The target is C-type lectin domain family 3 member A homolog from Branchiostoma, possibly a single domain of it: MKLRETCYKIFYNMKTFYQAGAACRGSAQGGTLAMPRDSETNDFLRAKLNGVYRYFWFGLTYLHREGRSIWIDGTPLSPDKFNAYDLGKPDNQGDCVAYCTSTKIPMWGNGPCLWRAPYICQIIPGQG

The starting design is a helical minibinder of 75 residues: SKMTRAEYEALAERELEEVLEEFLRDEGLTAEEYEAILESPDSDEAYRVQLKFKLVYPDRFHEVVALFKAAEAAN

Here is the predicted structure of the unmutated complex.
Amino acid sequence: MKLRETCYKIFYNMKTFYQAGAACRGSAQGGTLAMPRDSETNDFLRAKLNGVYRYFWFGLTYLHREGRSIWIDGTPLSPDKFNAYDLGKPDNQGDCVAYCTSTKIPMWGNGPCLWRAPYICQIIPGQG
Amino acid sequence: SKMTRAEYEALAERELEEVLEEFLRDEGLTAEEYEAILESPDSDEAYRVQLKFKLVYPDRFHEVVALFKAAEAAN
């Protein structure tokens, strides 16, 4: 799957958030968990999800003690930037973020990082 | 001396495997039954069993998470 200059792939073999990150790095040079930073990317990815699976990991963490969301590349998700957190999220149930397919339109929910789930990787070709 | 990323990941994976084996014994589940639950089309059971793992072994859960976070910091 490709949107603009970024390629995405969904993996359905169940992994913890950390194992998924390692798998994305191992699947291609420069691979990471996906980071849908705008509504176009978010809509592109969530349209591809198989709703049989309830959660899909992507590359966002939530530091509940600090009330801050941070992309896995270290970039903070500022409060005035795009996000797609479901109503009442993020909460204190976990520090890792996934698409949650329990709603008609998948939204972001946070949960335990050792939960095993499908995951989404991205590659930006030519990024080094 | 500090450990490499790969060494932290290996330690984290080992600790996760150990505590998960203990959890599965407590639940009366084989590894095969657990995997079948995770791969089920109905994910409510998968959610409940994995949430229970965190609730029953909170200190071990946090220790494993800390090891994975150390791996991320080690580069």

The site consists mostly of target loops, where P112, L114 and W115 offer nonpolar surface and R54 and R116 bring positive charge. Helical target residues Y18, Q19 and R25 extend it. Every outcome below, like every structure, reflects a computed view of the interface rather than a laboratory measurement. Changes are always made to the binder, on the best design so far, called the template.

Design 1 combines P41->A, D44->E and E72->R. In the template, P41 grazes target V52, D44 forms a salt bridge with target R54, and E72 rests against target Y18. The variant probably binds the target worse, by prediction. It cannot be placed reliably on the target, so the cause stays open.

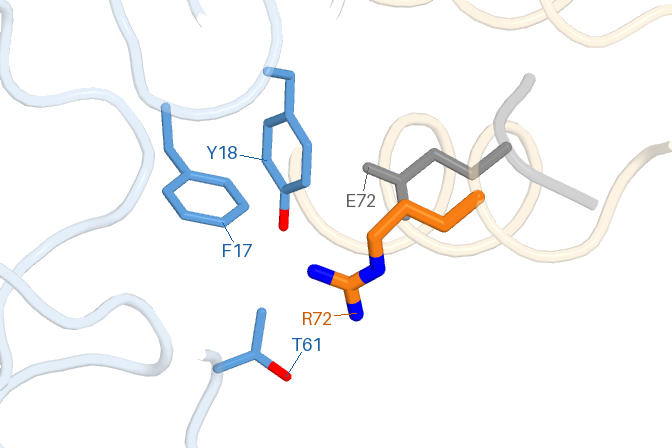
E72->R near target F17, Y18 and T61, with the old side chain gray, the new one orange and target residues blue. In every panel, a dashed line is a polar contact in that particular model; the description keeps to bonds found in a majority of the models.

Design 2 makes L38->M, F61->L and E72->R, replacing residues that lie against target R116, P112 and L114, and Y18, respectively. With these applied, predicted binding is reduced. The binder's position becomes uncertain. E72->R is common to both designs so far, but is not tested alone.

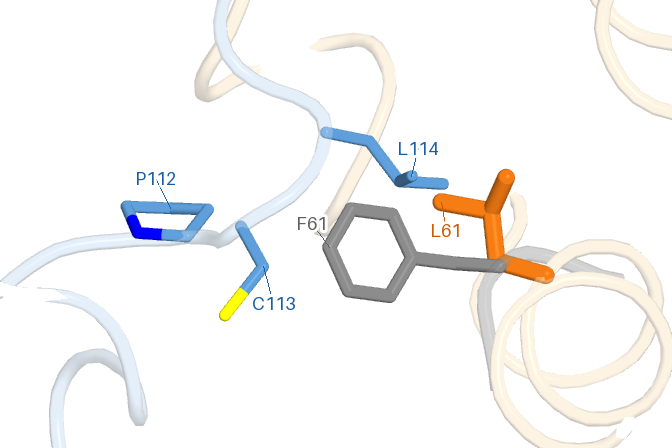
F61->L overlaid on the template's pose, beside target P112, C113 and L114.

Design 3 pairs Y47->E in helix 3 with F68->Y in helix 4. Y47 leans on target W115, and F68 on target Y18 and L114. The pair appears to improve modelled binding, and becomes the template. E47 keeps the W115 contact, adds a salt bridge to target R54, and meets target Y55 with a hydrogen bond. Y68 retains the old ring's partners, while binder L51 now reaches W115. A carboxylate suits a neighboring arginine and hydroxyl, a plausible reason for the gain, although the two changes are not separated.

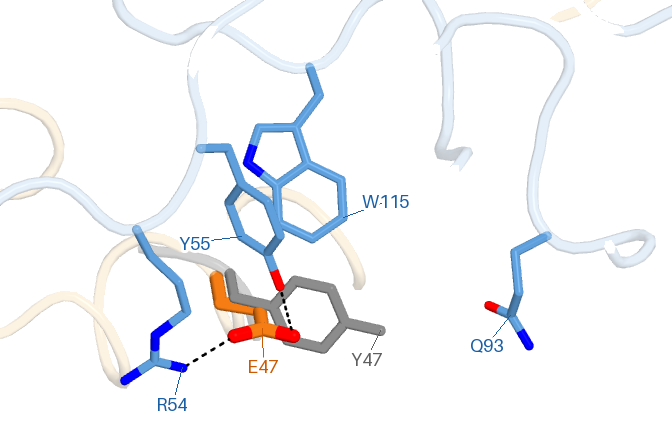
Y47->E among target R54, Y55, Q93 and W115.

Design 4 introduces Q50->A and V64->A. Q50, in helix 3, lies against target W115 and R116 and hydrogen-bonds to the latter's backbone; V64, in helix 4, touches target L114. This set is predicted to underperform the template by a wide margin. No dependable complex emerges. Alanine has no side-chain hydrogen bonds and fills less space, so both changes may remove support.

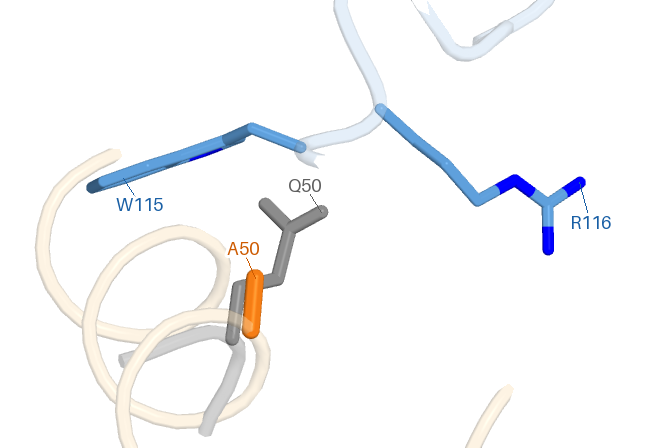
Q50->A overlaid on the template's pose, with target W115 and R116.

Design 5 carries R5->A, K54->F and Y68->Q. R5 sits near the like-charged target R25, K54 touches target P112 and hydrogen-bonds to the backbone of target Q93, and Y68 covers target Y18 and L114. The variant is expected to bind far worse, and its placement is unresolved. Any relief of charge repulsion may be outweighed by losing the ring at 68 or adding one at 54.

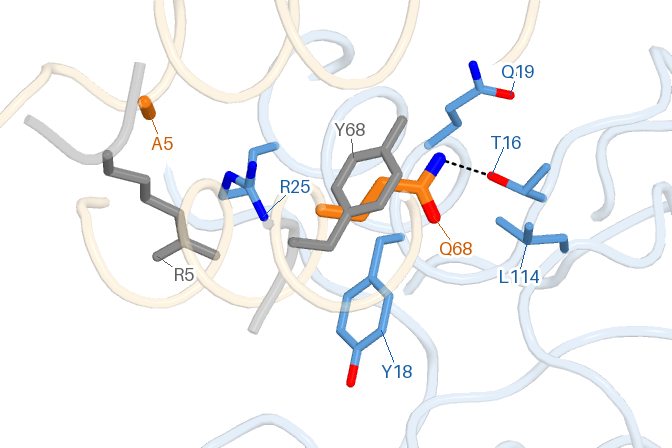
Y68->Q and R5->A, with target Y18, R25 and L114.

Design 6 tries Q50->R, K54->L and V64->A. The old residues meet target W115 and R116, Q93 and P112, and L114, respectively. With these applied, computed binding is greatly reduced. There is no trustworthy geometry to inspect, though an arginine near target R116 could be repelled, and V64->A recurs from design 4.

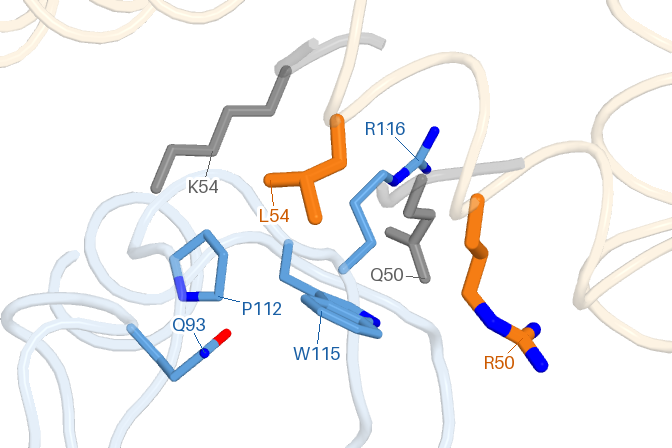
Q50->R and K54->L overlaid on the template's pose, near target Q93, P112, W115 and R116.

Design 7 makes L51->A and K54->Q in helix 3, where L51 touches target W115 and K54 engages target Q93 and P112. The changes appear to improve predicted binding, and both enter the template. A51 still meets W115, and Q54 keeps P112 without the Q93 hydrogen bond. Elsewhere, binder P41 gains target V52 and Y53, while binder F61 leaves P112. Smaller side chains may let the helix settle differently, and shedding a positive charge may suit this arginine-rich site.

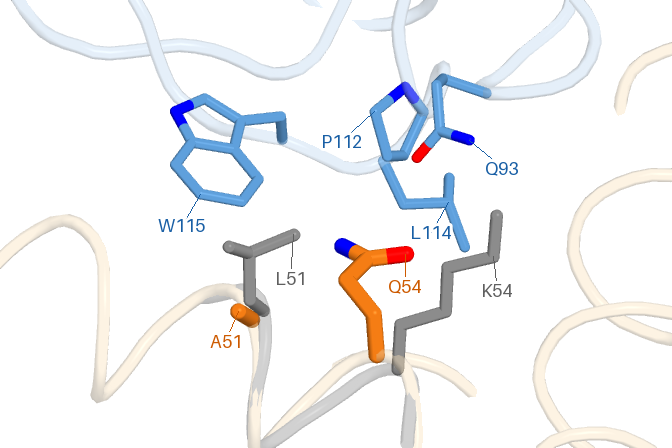
K54->Q and L51->A beside target Q93, P112, L114 and W115.

Design 8 combines E9->M, S43->N and E47->Q. E9 forms a salt bridge with target R25, S43 brushes target R54, and E47 pairs with that same arginine while contacting target Y55 and W115. The variant probably binds worse, as modelled. Q47 keeps Y55 and W115, but M9 only skims target A22 and N43 has no steady partner. The loss of both salt bridges is the likely cost.

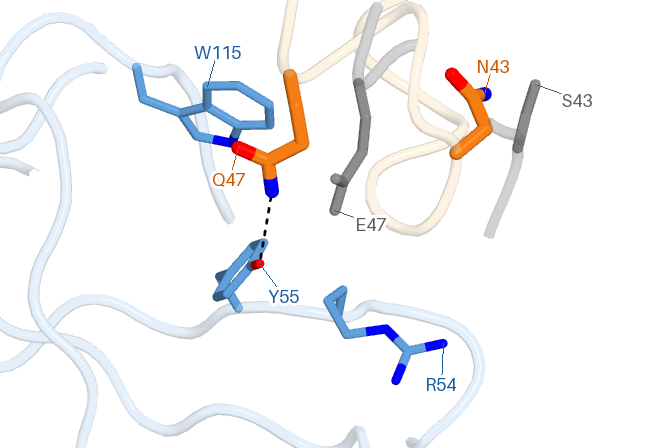
E47->Q and S43->N, with target R54, Y55 and W115.

Design 9 introduces R5->Y, E13->R and L38->I. R5 neighbors target R25, E13 hydrogen-bonds to target Q19, and L38 lies along target R116. With these applied, binding is expected to fall sharply. The prediction settles on no clear arrangement, so contacts cannot tell us whether the new ring, reversed charge or altered branching matters most.

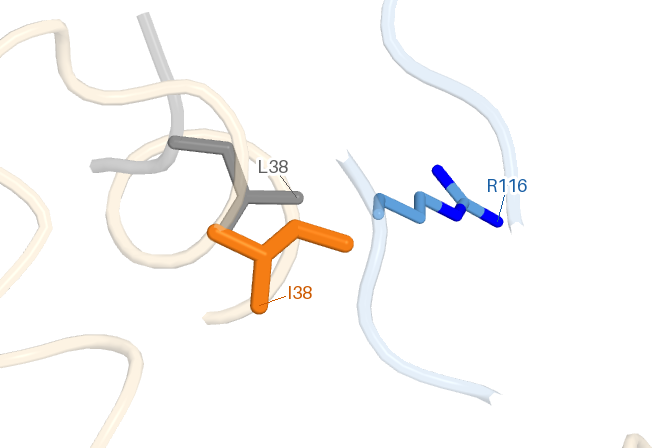
L38->I next to target R116.

Design 10 makes E9->W and D44->A, at residues that form salt bridges with target R25 and R54, respectively. The pair appears to have little effect on predicted binding, and the template stays. W9 spreads over target Y18, Q19 and A22, whereas A44 makes no lasting contact. Binder S43 gains a hydrogen bond to the backbone of target V52. These new interactions may roughly repay the lost charge pairs.

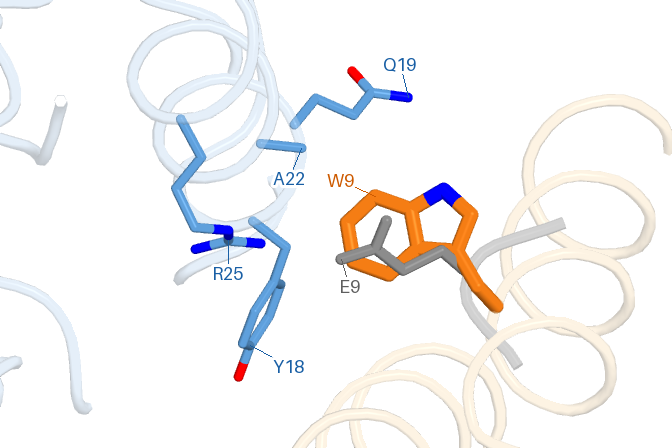
E9->W among target Y18, Q19, A22 and R25.

Design 11 uses E9->M, D44->A and Y68->H, altering those same salt-bridging residues and the ring on target Y18 and L114. In the prediction, this set falls far short of the template. Its docking is uncertain. Methionine may compensate less well than tryptophan, and the smaller, more polar histidine may cover the target less effectively than tyrosine.

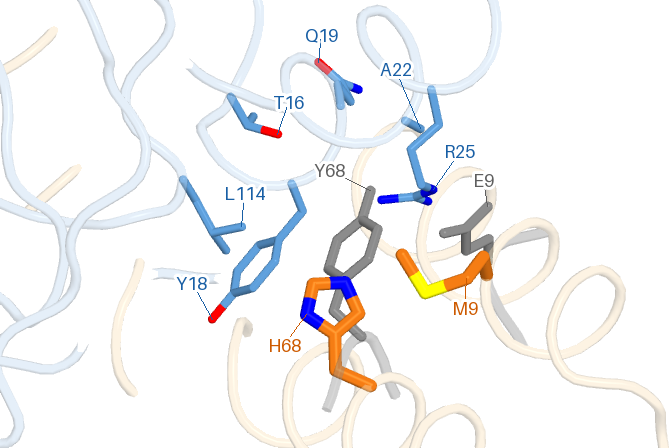
Y68->H and E9->M overlaid on the template's pose, near target Y18, A22, R25 and L114.

Design 12 pairs L38->K with V65->F. L38, in helix 2, contacts target R116; V65, in helix 4, contacts target Y18 and L114. The variant is predicted to bind much worse. Without a reliable structure, we can only suspect that lysine repels R116 or that phenylalanine crowds its neighbors.

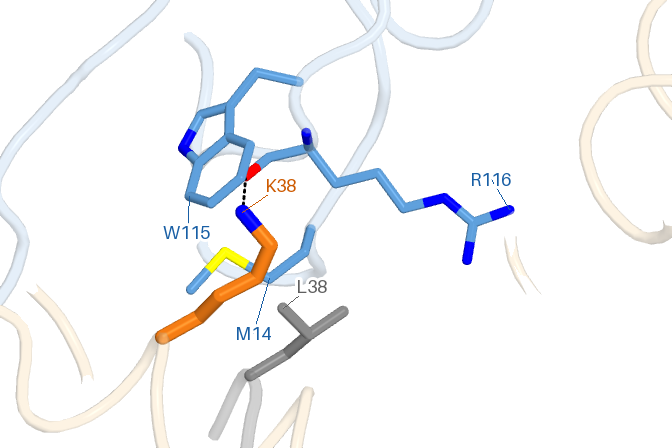
L38->K near target M14, W115 and R116.

Design 13 makes E13->S and Y68->W. E13 touches and hydrogen-bonds to target Q19, while Y68 spans target Y18 and L114. With both applied, modelled binding is reduced. S13 hardly reaches Q19, and W68 contacts Y18 and Q19 but leaves L114. Serine may be too short, and a larger ring need not cover the same nonpolar surface.

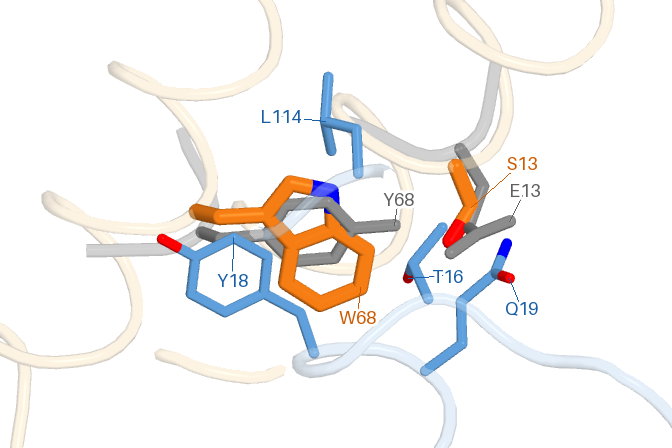
Y68->W and E13->S, with target T16, Y18, Q19 and L114.

Design 14 tries E13->D and V65->I, at the partner of target Q19 and a residue resting on target Y18 and L114. These changes appear to strengthen computed binding, and are carried forward. D13 preserves the hydrogen bond, and I65 keeps both neighbors. The contacts do not explain the gain, although isoleucine's extra carbon may fill the space more snugly.

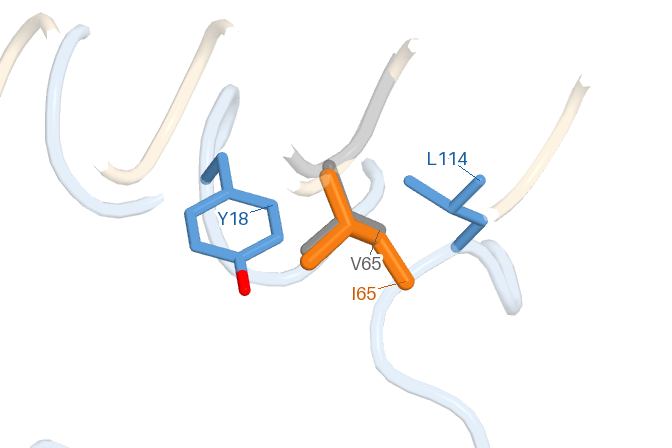
V65->I beside target Y18 and L114.

Design 15 combines D13->N and D42->V. D13 hydrogen-bonds to target Q19; D42, in a loop, makes a backbone hydrogen bond with target V52 and a salt bridge with target R54. The set is predicted to underperform the template. N13 retains its bond, whereas V42 merely rests against V52, which suggests that the lost polar contacts in the loop matter, without isolating them.

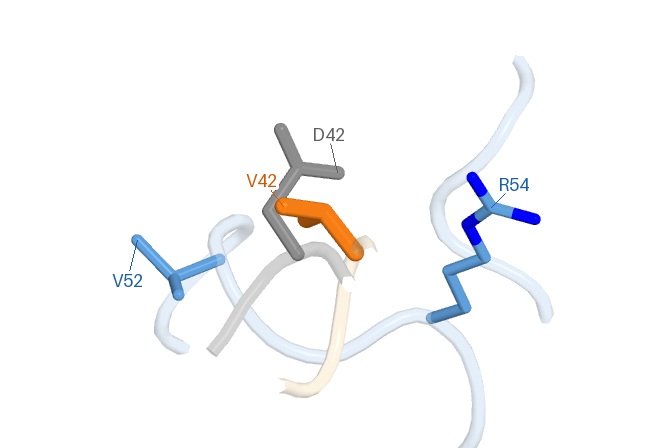
D42->V with target V52 and R54.

Design 16 carries E15->R, E39->H and H62->K. E39, in helix 2, just reaches target M14; the other two have no consistent target contact. The variant is expected to bind better, and becomes the template. H39 nestles against target M14 and Y53 and hydrogen-bonds to Y53, while binder L38 also gains M14. R15 and K62 remain without steady partners. Histidine's polar ring plausibly suits this spot, though the other changes could contribute indirectly.

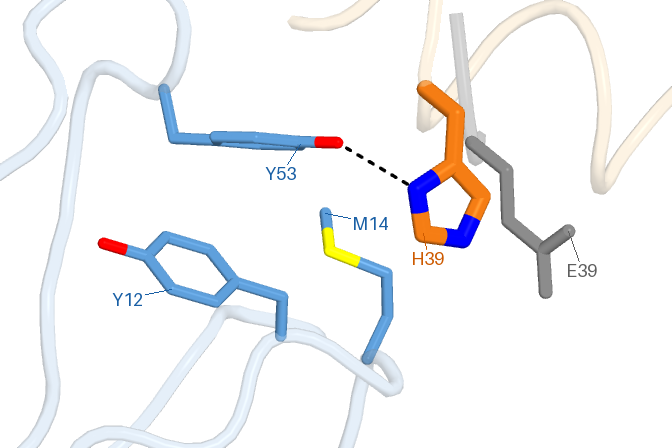
E39->H near target Y12, M14 and Y53.

Design 17 makes E9->M and E72->P. E9 pairs with target R25, and E72 lightly touches target Y18. The changes appear to impair predicted binding. M9 trades the salt bridge for contact with Y18, P72 has no stable partner, and binder L38 loses target R116. Besides the missing charge pair, proline may disturb the end of helix 4.

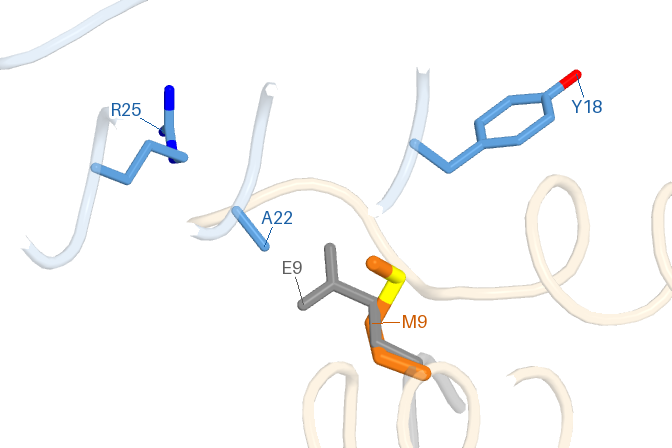
E9->M with target Y18, A22 and R25.

The best overall is design 16, predicted to bind far better than the start, with a confidently modelled interface. It carries E13->D, E15->R, E39->H, Y47->E, L51->A, K54->Q, H62->K, V65->I and F68->Y.

Its sequence is: SKMTRAEYEALADRRLEEVLEEFLRDEGLTAEEYEAILHSPDSDEAERVQAKFQLVYPDRFKEVIALYKAAEAAN

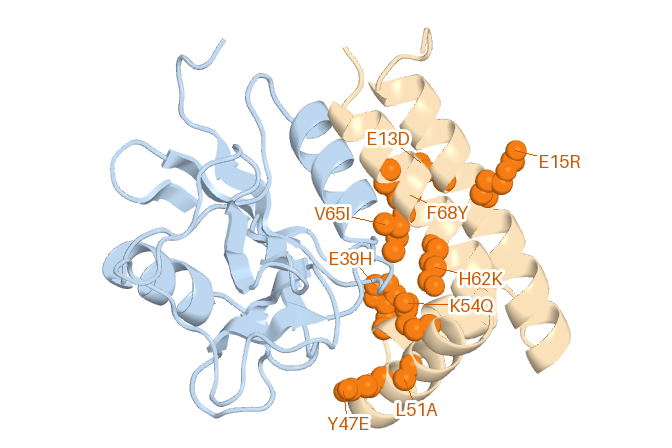
The final complex, with the target pale blue, the binder pale orange and side chains that differ from the start as orange spheres.

The predictions favor a binder with nonpolar packing flanked by acids. On helix 4, F61, V64, I65 and Y68 gather around target L114, and the last two also cover target Y18. Binder E9 pairs with target R25, E35 with target R116, and D44 and E47 with target R54. Around target W115, the favored combination is E47, a small residue at 51, and glutamines at 50 and 54 that hydrogen-bond to the target backbone. Binder D13 supplies a hydrogen bond to target Q19, L38 lies against target M14 and R116, and H39 offers a polar ring to target M14 and Y53.

Because the changes come in groups, the cautions are inferences. The predictions disfavor designs that put positive charge at binder position 38 or 50, trim 50 and 64 to alanine, place phenylalanine at 65, or exchange Y68 for glutamine, histidine or tryptophan. They also favor keeping the salt-bridging acids, including binder D42, unless broad new packing makes up for their loss.